# Nanobody recognition of a ferredoxin:thioredoxin reductase

The target is a ferredoxin:thioredoxin reductase, or possibly one domain of it, from an unclassified Planctomycetota bacterium.

Target sequence: MKEAIAGTDSKKRSLDLVEREVRERLEKWVAGTPYRFNPETSIVDTIIRGIAIRKIKAGDEYCPCRVLTGDVKKDARVVCPCVFSRAEIENDGICLCHLFVGPNYKG

Starting nanobody (VHH) sequence: DVQLVESGGGLVQPGGSLRLSCAASESISGIESMAWYRQGPGEQRELVAVIFSLGLEYYADSVKGRFTISRDNAKNMVYLLMSNLRPEDTAVYYCNRNPRGPWGQGTQVTVSS

Modelled complex:
């Protein structure tokens, strides 16, 4: 009964493991930008957990702050970091979900 | 787009409770996150709480355990239930989905004996 083993493997790919993978990917991305994670670490932790939940439930690392349509092509635009993040940070100092901030953000 | 109107503020004694409301002009089911901010006298506006569409909640350390954010998509409402209020919670409270604004008038909360 192979599905029990696969189901066990899915459950063992716990939220914590997916969170770590998401965090590592975003750390690499942000290091290549003038931006940084929000210094309020508790909201960063919350958002990264939200992205991990979306990867598990919806199949990709979608931003928890964005609406999903169910259309993979349309939703690709909101895989974190979404296509809107750079403009939001440049204009507002912080992206909509509060994950990334610009270099002059004072918290 | 969506118009957001804050209400429910007032004068309350320390230890008291208030529920703030944020009424949206249209459906909020298409809005993934909603937030409450506050600005005290002589202070910068600060993030108080966020509710995400997945049921995740964020609270600033200063209010954690005392404030509860919630949403009612059927009524197009977001709430902030404030309990065990302290004088330092005195501020104008704003709801918004955009950290930059535009900001509404807000609703004044004053905690004083």
């Amino acid at each position: 009964m192979k599905e029990a083993i696969a189901g066990t493997d899915s459950k063992k790919r716990s939220l914590d493991l997916v969170e770590r993978e998401v965090r590592e990917r975003l750390e690499k991305w942000v290091a290549g930008t003038p931006y940084r994670f929000n210094p309020e670490t508790s909201i960063v932790d919350t958002i990264i957990r939200g992205i991990a939940i979306r990867k598990i439930k919806a199949g990709d690392e979608y931003c928890p702050c964005r609406v999903l349509t169910g259309d993979v092509k349309k939703d690709a635009r909101v895989v974190c970091p979404c296509v809107f993040s750079r403009a939001e940070i440049e204009n507002d100092g912080i992206c909509l979900c509060h994950l990334f901030v610009g270099p002059n953000y004072k918290g | 787009d969506v118009q957001l109107v804050e209400s429910g503020g007032g004068l309350v004694q320390p230890g008291g409770s208030l529920r703030l409301s944020c009424a949206a002009s249209e459906s909020i089911s298409g809005i993934e996150s909603m937030a409450w901010y506050r600005q005290g006298p002589g202070e910068q506006r600060e993030l108080v709480a966020v509710i995400f569409s997945l049921g995740l909640e964020y609270y600033a350390d200063s209010v954690k355990g005392r404030f509860t954010i919630s949403r009612d998509n059927a009524k197009n409402m977001v709430y902030l239930l404030m309990s065990n209020l302290r004088p330092e919670d005195t501020a104008v409270y704003y709801c918004n989905r955009n950290p930059r604004g535009p900001w509404g008038q807000g609703t004044q909360v004053t905690v004083s004996s």

The site on the target combines a helical face (S42, I43, T46, I47, G50, I53, R54) with loops carrying E40, P64 to V67 and I94 to H98, along with the helical residue D92. Residues are numbered sequentially along each chain, without an antibody numbering scheme. All structures are computed, and every effect reflects a prediction model's assessment of the interface rather than a measurement. Each mutant is compared with the baseline, the best design up to that point, and all mutations are in the nanobody.

1. S53V/Y58P alters CDR2, where S53 grazes the target's R54 and P64, and Y58 lies against E40, S42 and I43. Predicted affinity increases, and the mutant becomes the baseline. The pose shifts, setting P58 against I43, T46 and I47 while V53 brushes C65 and V67. Proline's nonpolar ring plausibly suits this largely hydrophobic helical patch, but the mutations cannot be credited separately.

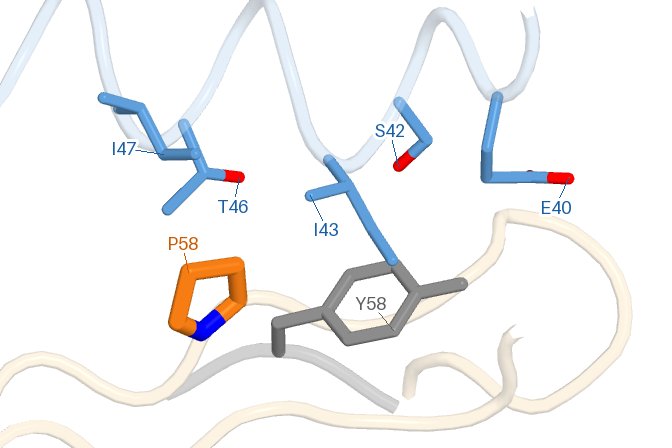
Y58P is shown beside target residues E40, S42, I43, T46 and I47, with the old side chain gray, the new one orange and the target's residues blue. In every panel, a dashed line is a polar contact in that particular model; the text counts only contacts that most of the models share.

2. E32G removes a CDR1 glutamate that forms a salt bridge with the target's R66 and rests on L96. The mutant is predicted to bind more weakly and is set aside. G32 only skims P64, C65 and V67, and the nanobody's S33 loses its hydrogen bond to the L96 backbone. In this setting, little seems to compensate for the lost interactions.

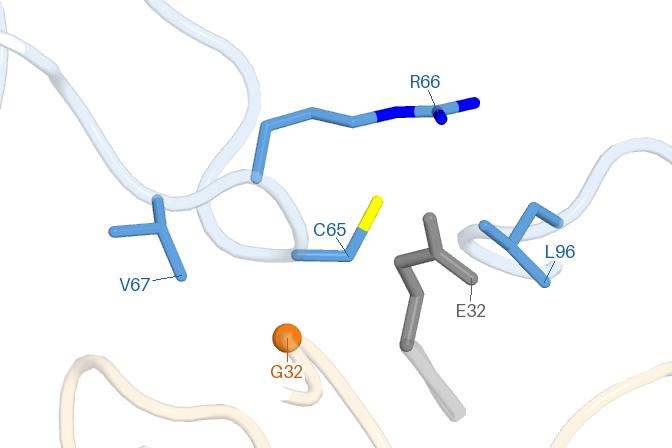
E32G is shown with target residues C65, R66, V67 and L96.

3. N98G replaces a CDR3 asparagine that packs against and hydrogen-bonds to the target's D92. Predicted affinity is essentially unchanged, so the baseline stands. G98 makes only glancing contact with L96, suggesting that the asparagine's bond brings little net benefit.

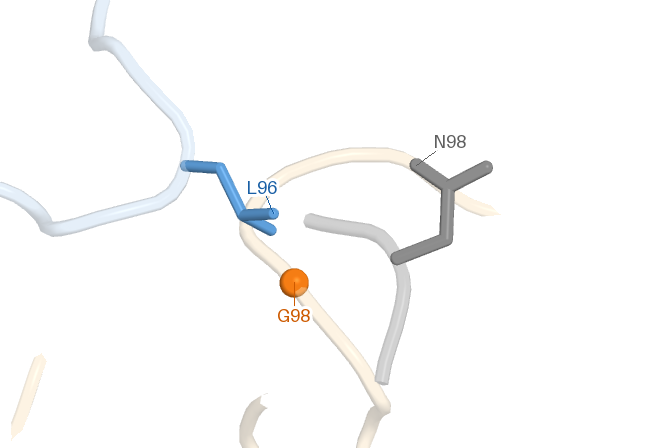
N98G is shown near target residue L96, with the old binder superimposed on the new pose.

4. V50M/N98G combines that CDR3 mutation, which removes the asparagine's contact with D92, with a change at CDR2 residue V50, which touches the target's H98. This mutant ranks higher and is carried forward. M50 reaches C97 as well as H98, and the framework's Y37 now packs on H98 too. Since N98G alone is neutral, the gain probably comes from methionine, whose long, flexible side chain can cover more of this loop.

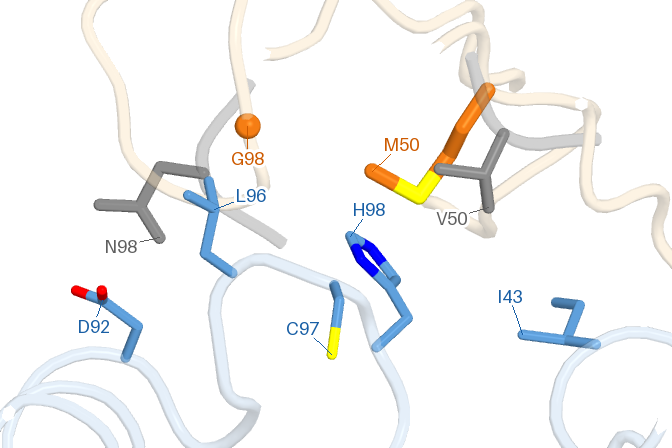
V50M/N98G is shown among target residues I43, D92, L96, C97 and H98.

5. P58S/Y59T changes adjacent CDR2 residues: P58 sits on the target's I43 and T46, while Y59 barely reaches S42 and I43. Predicted affinity decreases, and the baseline is kept. S58 retains contact with I43 and T46, and both new residues hydrogen-bond to S42, although the nanobody's D61 loses its own bond there. Polar replacements may offer too little beside this nonpolar patch.

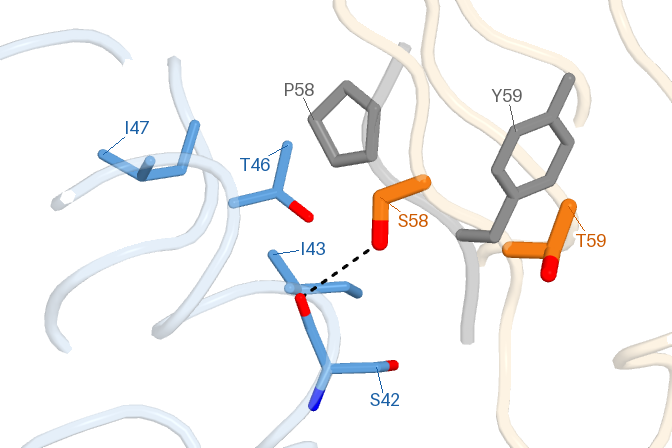
P58S/Y59T is shown against target residues S42, I43, T46 and I47.

6. E32D/M50V shortens both the glutamate that pairs with the target's R66 and touches V67, and the methionine that covers C97 and H98. The mutant scores below the baseline and is dropped. D32 has no stable contact, V50 reaches only H98, and the nanobody's Y37 and P99 lose their packing on H98. Reduced coverage of that loop is a likely cost, though the aspartate may contribute.

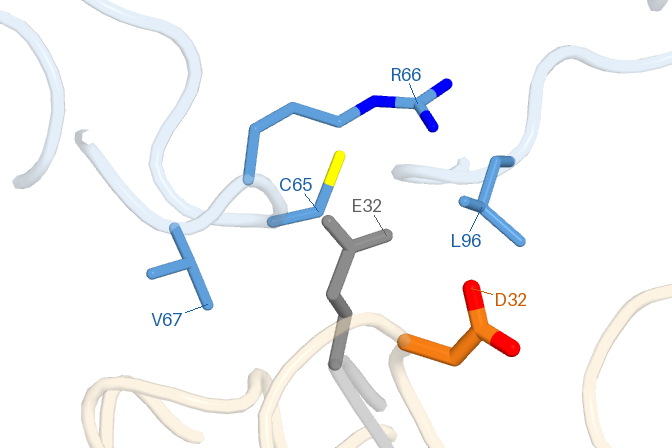
E32D is shown alongside target residues C65, R66, V67 and L96.

7. L56S/P58H puts polar residues into CDR2, where L56 contacts the target's T46, G50 and P64, and P58 contacts I43 and T46. The mutant is predicted to bind far worse and is not retained. In a shifted pose, S56 scarcely touches T46 and H58 lies on S42 and I43. Loss of hydrophobic cover along the helix is a reasonable explanation, with each mutation's share unknown.

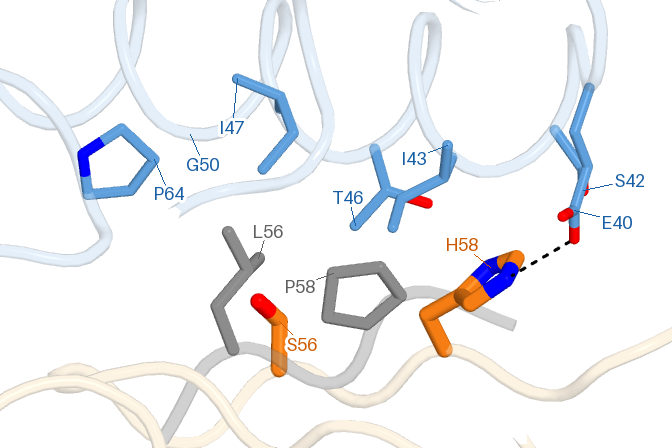
L56S/P58H is shown with target residues E40, S42, I43, T46, I47, G50 and P64.

8. F52Y/P99G adds a hydroxyl to a CDR2 ring lying on the target's P64 and C65, and removes a CDR3 proline seated against I94, L96 and H98. Predicted affinity decreases sharply, leaving the baseline in place. Y52 keeps the ring's contacts and adds a hydrogen bond to the C97 backbone, but G99 has no lasting contact. Losing proline's packing and rigidity probably outweighs the new bond, although tyrosine is not tested alone.

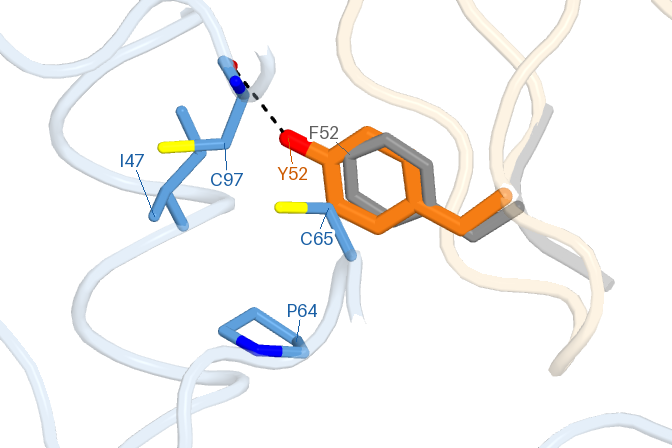
F52Y is shown near target residues I47, P64, C65 and C97.

9. S33L/R100D enlarges a CDR1 serine that grazes the target's L96 and reverses the charge of a CDR3 arginine salt-bridged to D92. The mutant ranks lower and is discarded. L33 packs on L96, while D100 places its negative charge beside that of D92. Trading attraction for repulsion is the likeliest cause.

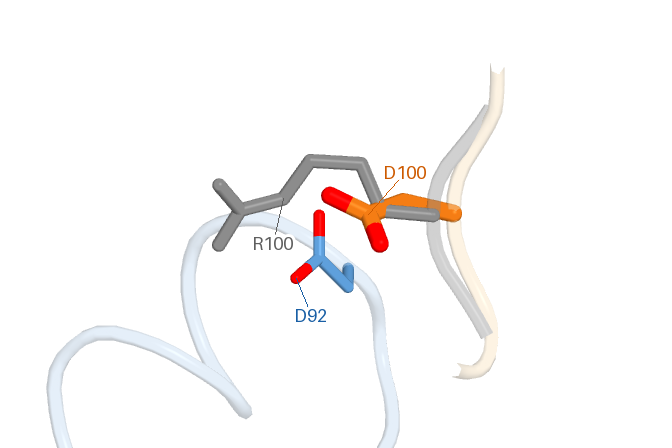
R100D is shown next to target residue D92.

10. F52L/P99W replaces the phenylalanine on the target's P64 and C65 and the proline on I94, L96 and H98. Binding is predicted to be weaker, so the baseline remains. L52 keeps the old contacts and adds I47, whereas W99 leaves the proline's partners for D92, and the nanobody's R100 loses its salt bridge there. Tryptophan may be too bulky for the space proline fills.

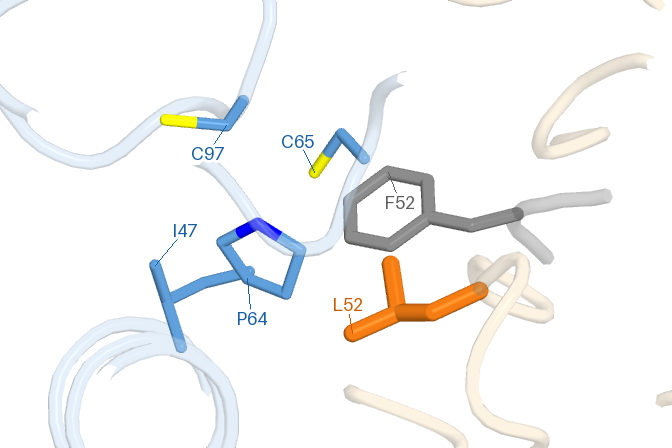
F52L is shown with target residues I47, P64, C65 and C97.

11. E32G returns, now in a baseline carrying M50 and G98, where E32 pairs with the target's R66 and packs on V67. The mutant is predicted to bind more tightly and becomes the baseline. G32 again only skims the target, but the nanobody's S33 gains packing on C65, F52 on I47 and L54 on G50. The bond from S33 to L96, lost in mutant 2, is already absent here, so removing the glutamate may cost less while letting its neighbors settle. The same mutation can have opposite effects in different backgrounds.

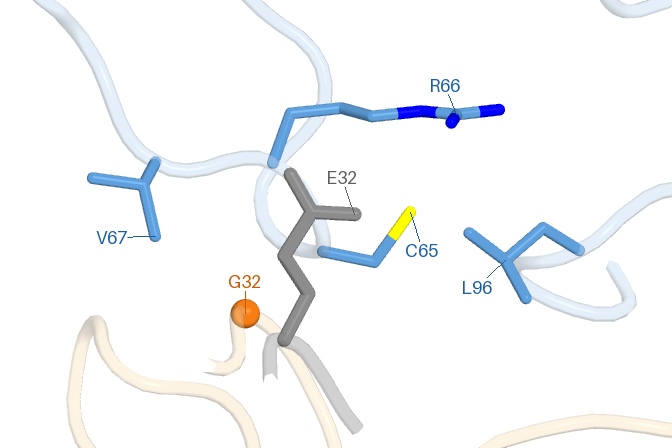
E32G is shown in this background with target residues C65, R66, V67 and L96.

12. I31V/Y59G trims peripheral residues: I31 in CDR1 brushes the target's V67, and Y59 in CDR2 brushes S42 and I43. The mutant scores below the baseline and is set aside. The same faint contacts persist, so they do not explain the result. An effect on the nanobody's own loop structure is possible.

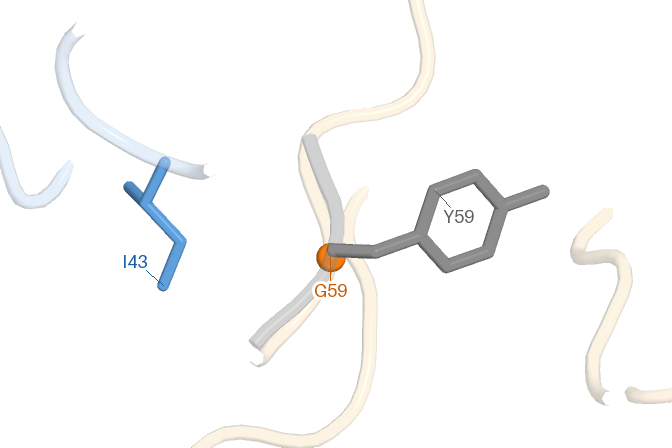
Y59G is shown near target residue I43.

13. G32E/P99W restores glutamate where glycine skims the target's P64, C65 and V67, and again replaces the proline on I94, L96 and H98. Predicted affinity decreases steeply, and the baseline is unchanged. E32 packs on C65, R66 and V67 without a salt bridge, while W99 touches D92 and I94 but misses L96 and H98. Undoing the gain of mutant 11 probably compounds a poor fit of tryptophan.

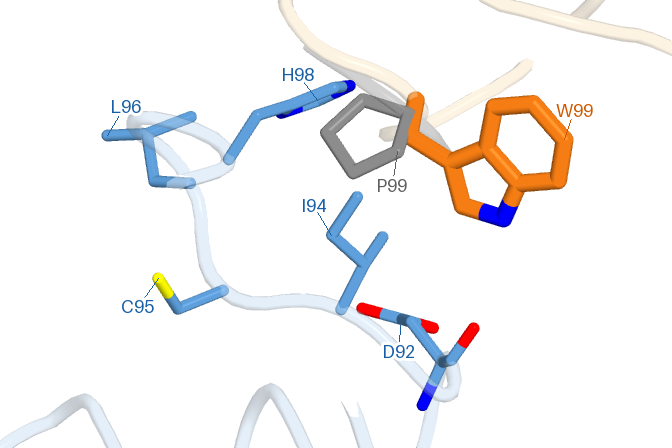
P99W is shown among target residues D92, I94, C95, L96 and H98.

14. F52L/L54G reduces CDR2 side chains, with F52 lying on the target's I47, P64 and C65, and L54 on G50 and I53. This mutant is predicted to bind better and is adopted. L52 retains I47 and P64, and G54 has no persistent contact. Backbone-to-backbone hydrogen bonds appear between the nanobody's S33 and the target's C65, and between the nanobody's V53 and the target's P64. Less bulk may let the main chains approach, though neither mutation is isolated.

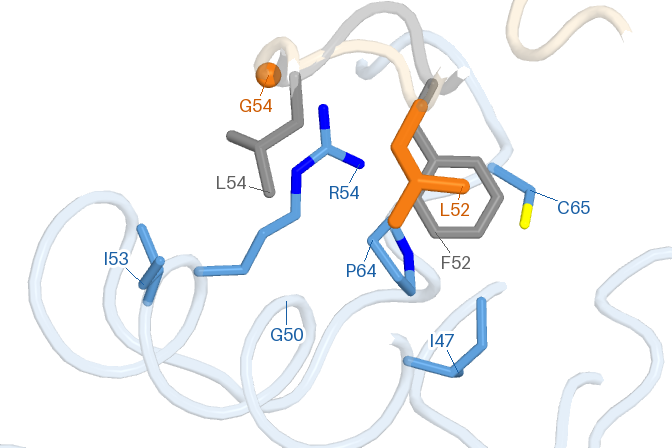
F52L/L54G is shown with target residues I47, G50, I53, R54, P64 and C65.

15. S33T/P58L changes the serine that packs on and hydrogen-bonds to the target's C65, and the proline resting on I43, T46 and I47. The mutant ranks lower and is not kept. L58 touches the same residues as proline, but T33 lacks the backbone-to-backbone bond, and the nanobody's L56 loses R49 and I53. Threonine's branching may disturb the close approach to C65, or leucine may displace its neighbors.

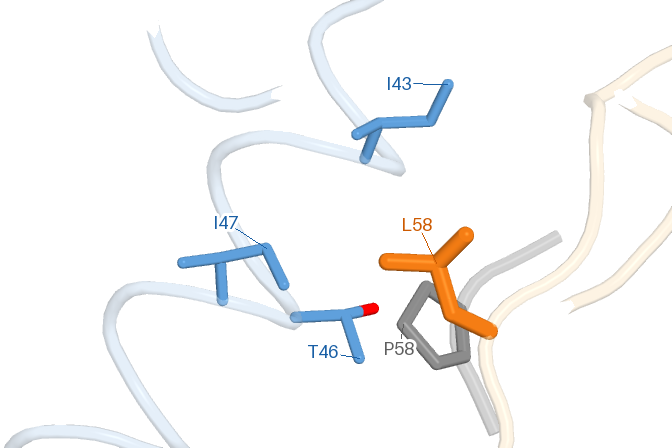
P58L is shown against target residues I43, T46 and I47.

16. P58F alone puts an aromatic ring in place of the proline on the target's I43, T46 and I47. The mutant scores about level with the baseline, which is retained. F58 covers S42, I43 and T46, suggesting that this position accepts nonpolar rings of quite different sizes.

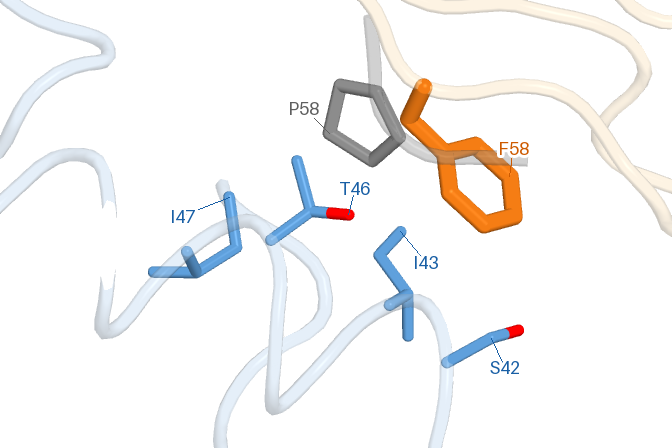
P58F is shown beside target residues S42, I43, T46 and I47.

The best design is mutant 14, which carries E32G/V50M/F52L/S53V/L54G/Y58P/N98G. It has a confidently modelled interface and is predicted to bind far better than the starting nanobody.

Final sequence: DVQLVESGGGLVQPGGSLRLSCAASESISGIGSMAWYRQGPGEQRELVAMILVGGLEPYADSVKGRFTISRDNAKNMVYLLMSNLRPEDTAVYYCNRGPRGPWGQGTQVTVSS

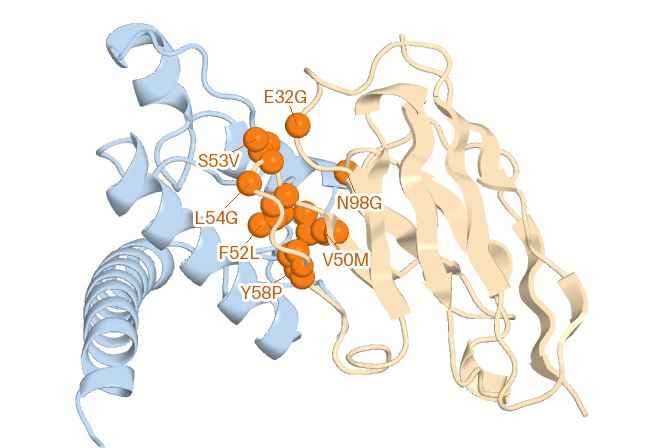
The final complex is shown with the target pale blue, the nanobody pale orange and the side chains that differ from the start as orange spheres.

The predictions favor nonpolar cover of the target's helix, supplied by the nanobody's L52, L56 and either proline or phenylalanine at 58. At the target's loop from I94 to H98, they favor a long methionine at 50 and a compact proline at 99, supported by the framework's Y37 and L47. Arginine at 100 complements the target's D92. Near the target's P64 and C65, the preferred arrangement has S33 and V53 making backbone hydrogen bonds, with glycine at 54 and, once M50 and G98 are present, at 32.

The changes to avoid come mostly from paired mutations, so their individual effects are less certain. They include polar residues at nanobody positions 56 and 58, glycine or tryptophan at 99, a negative charge at 100, larger residues at 33 and loss of Y59. Overall, the predictions favor close nonpolar packing and backbone pairing over simply adding polar side chains.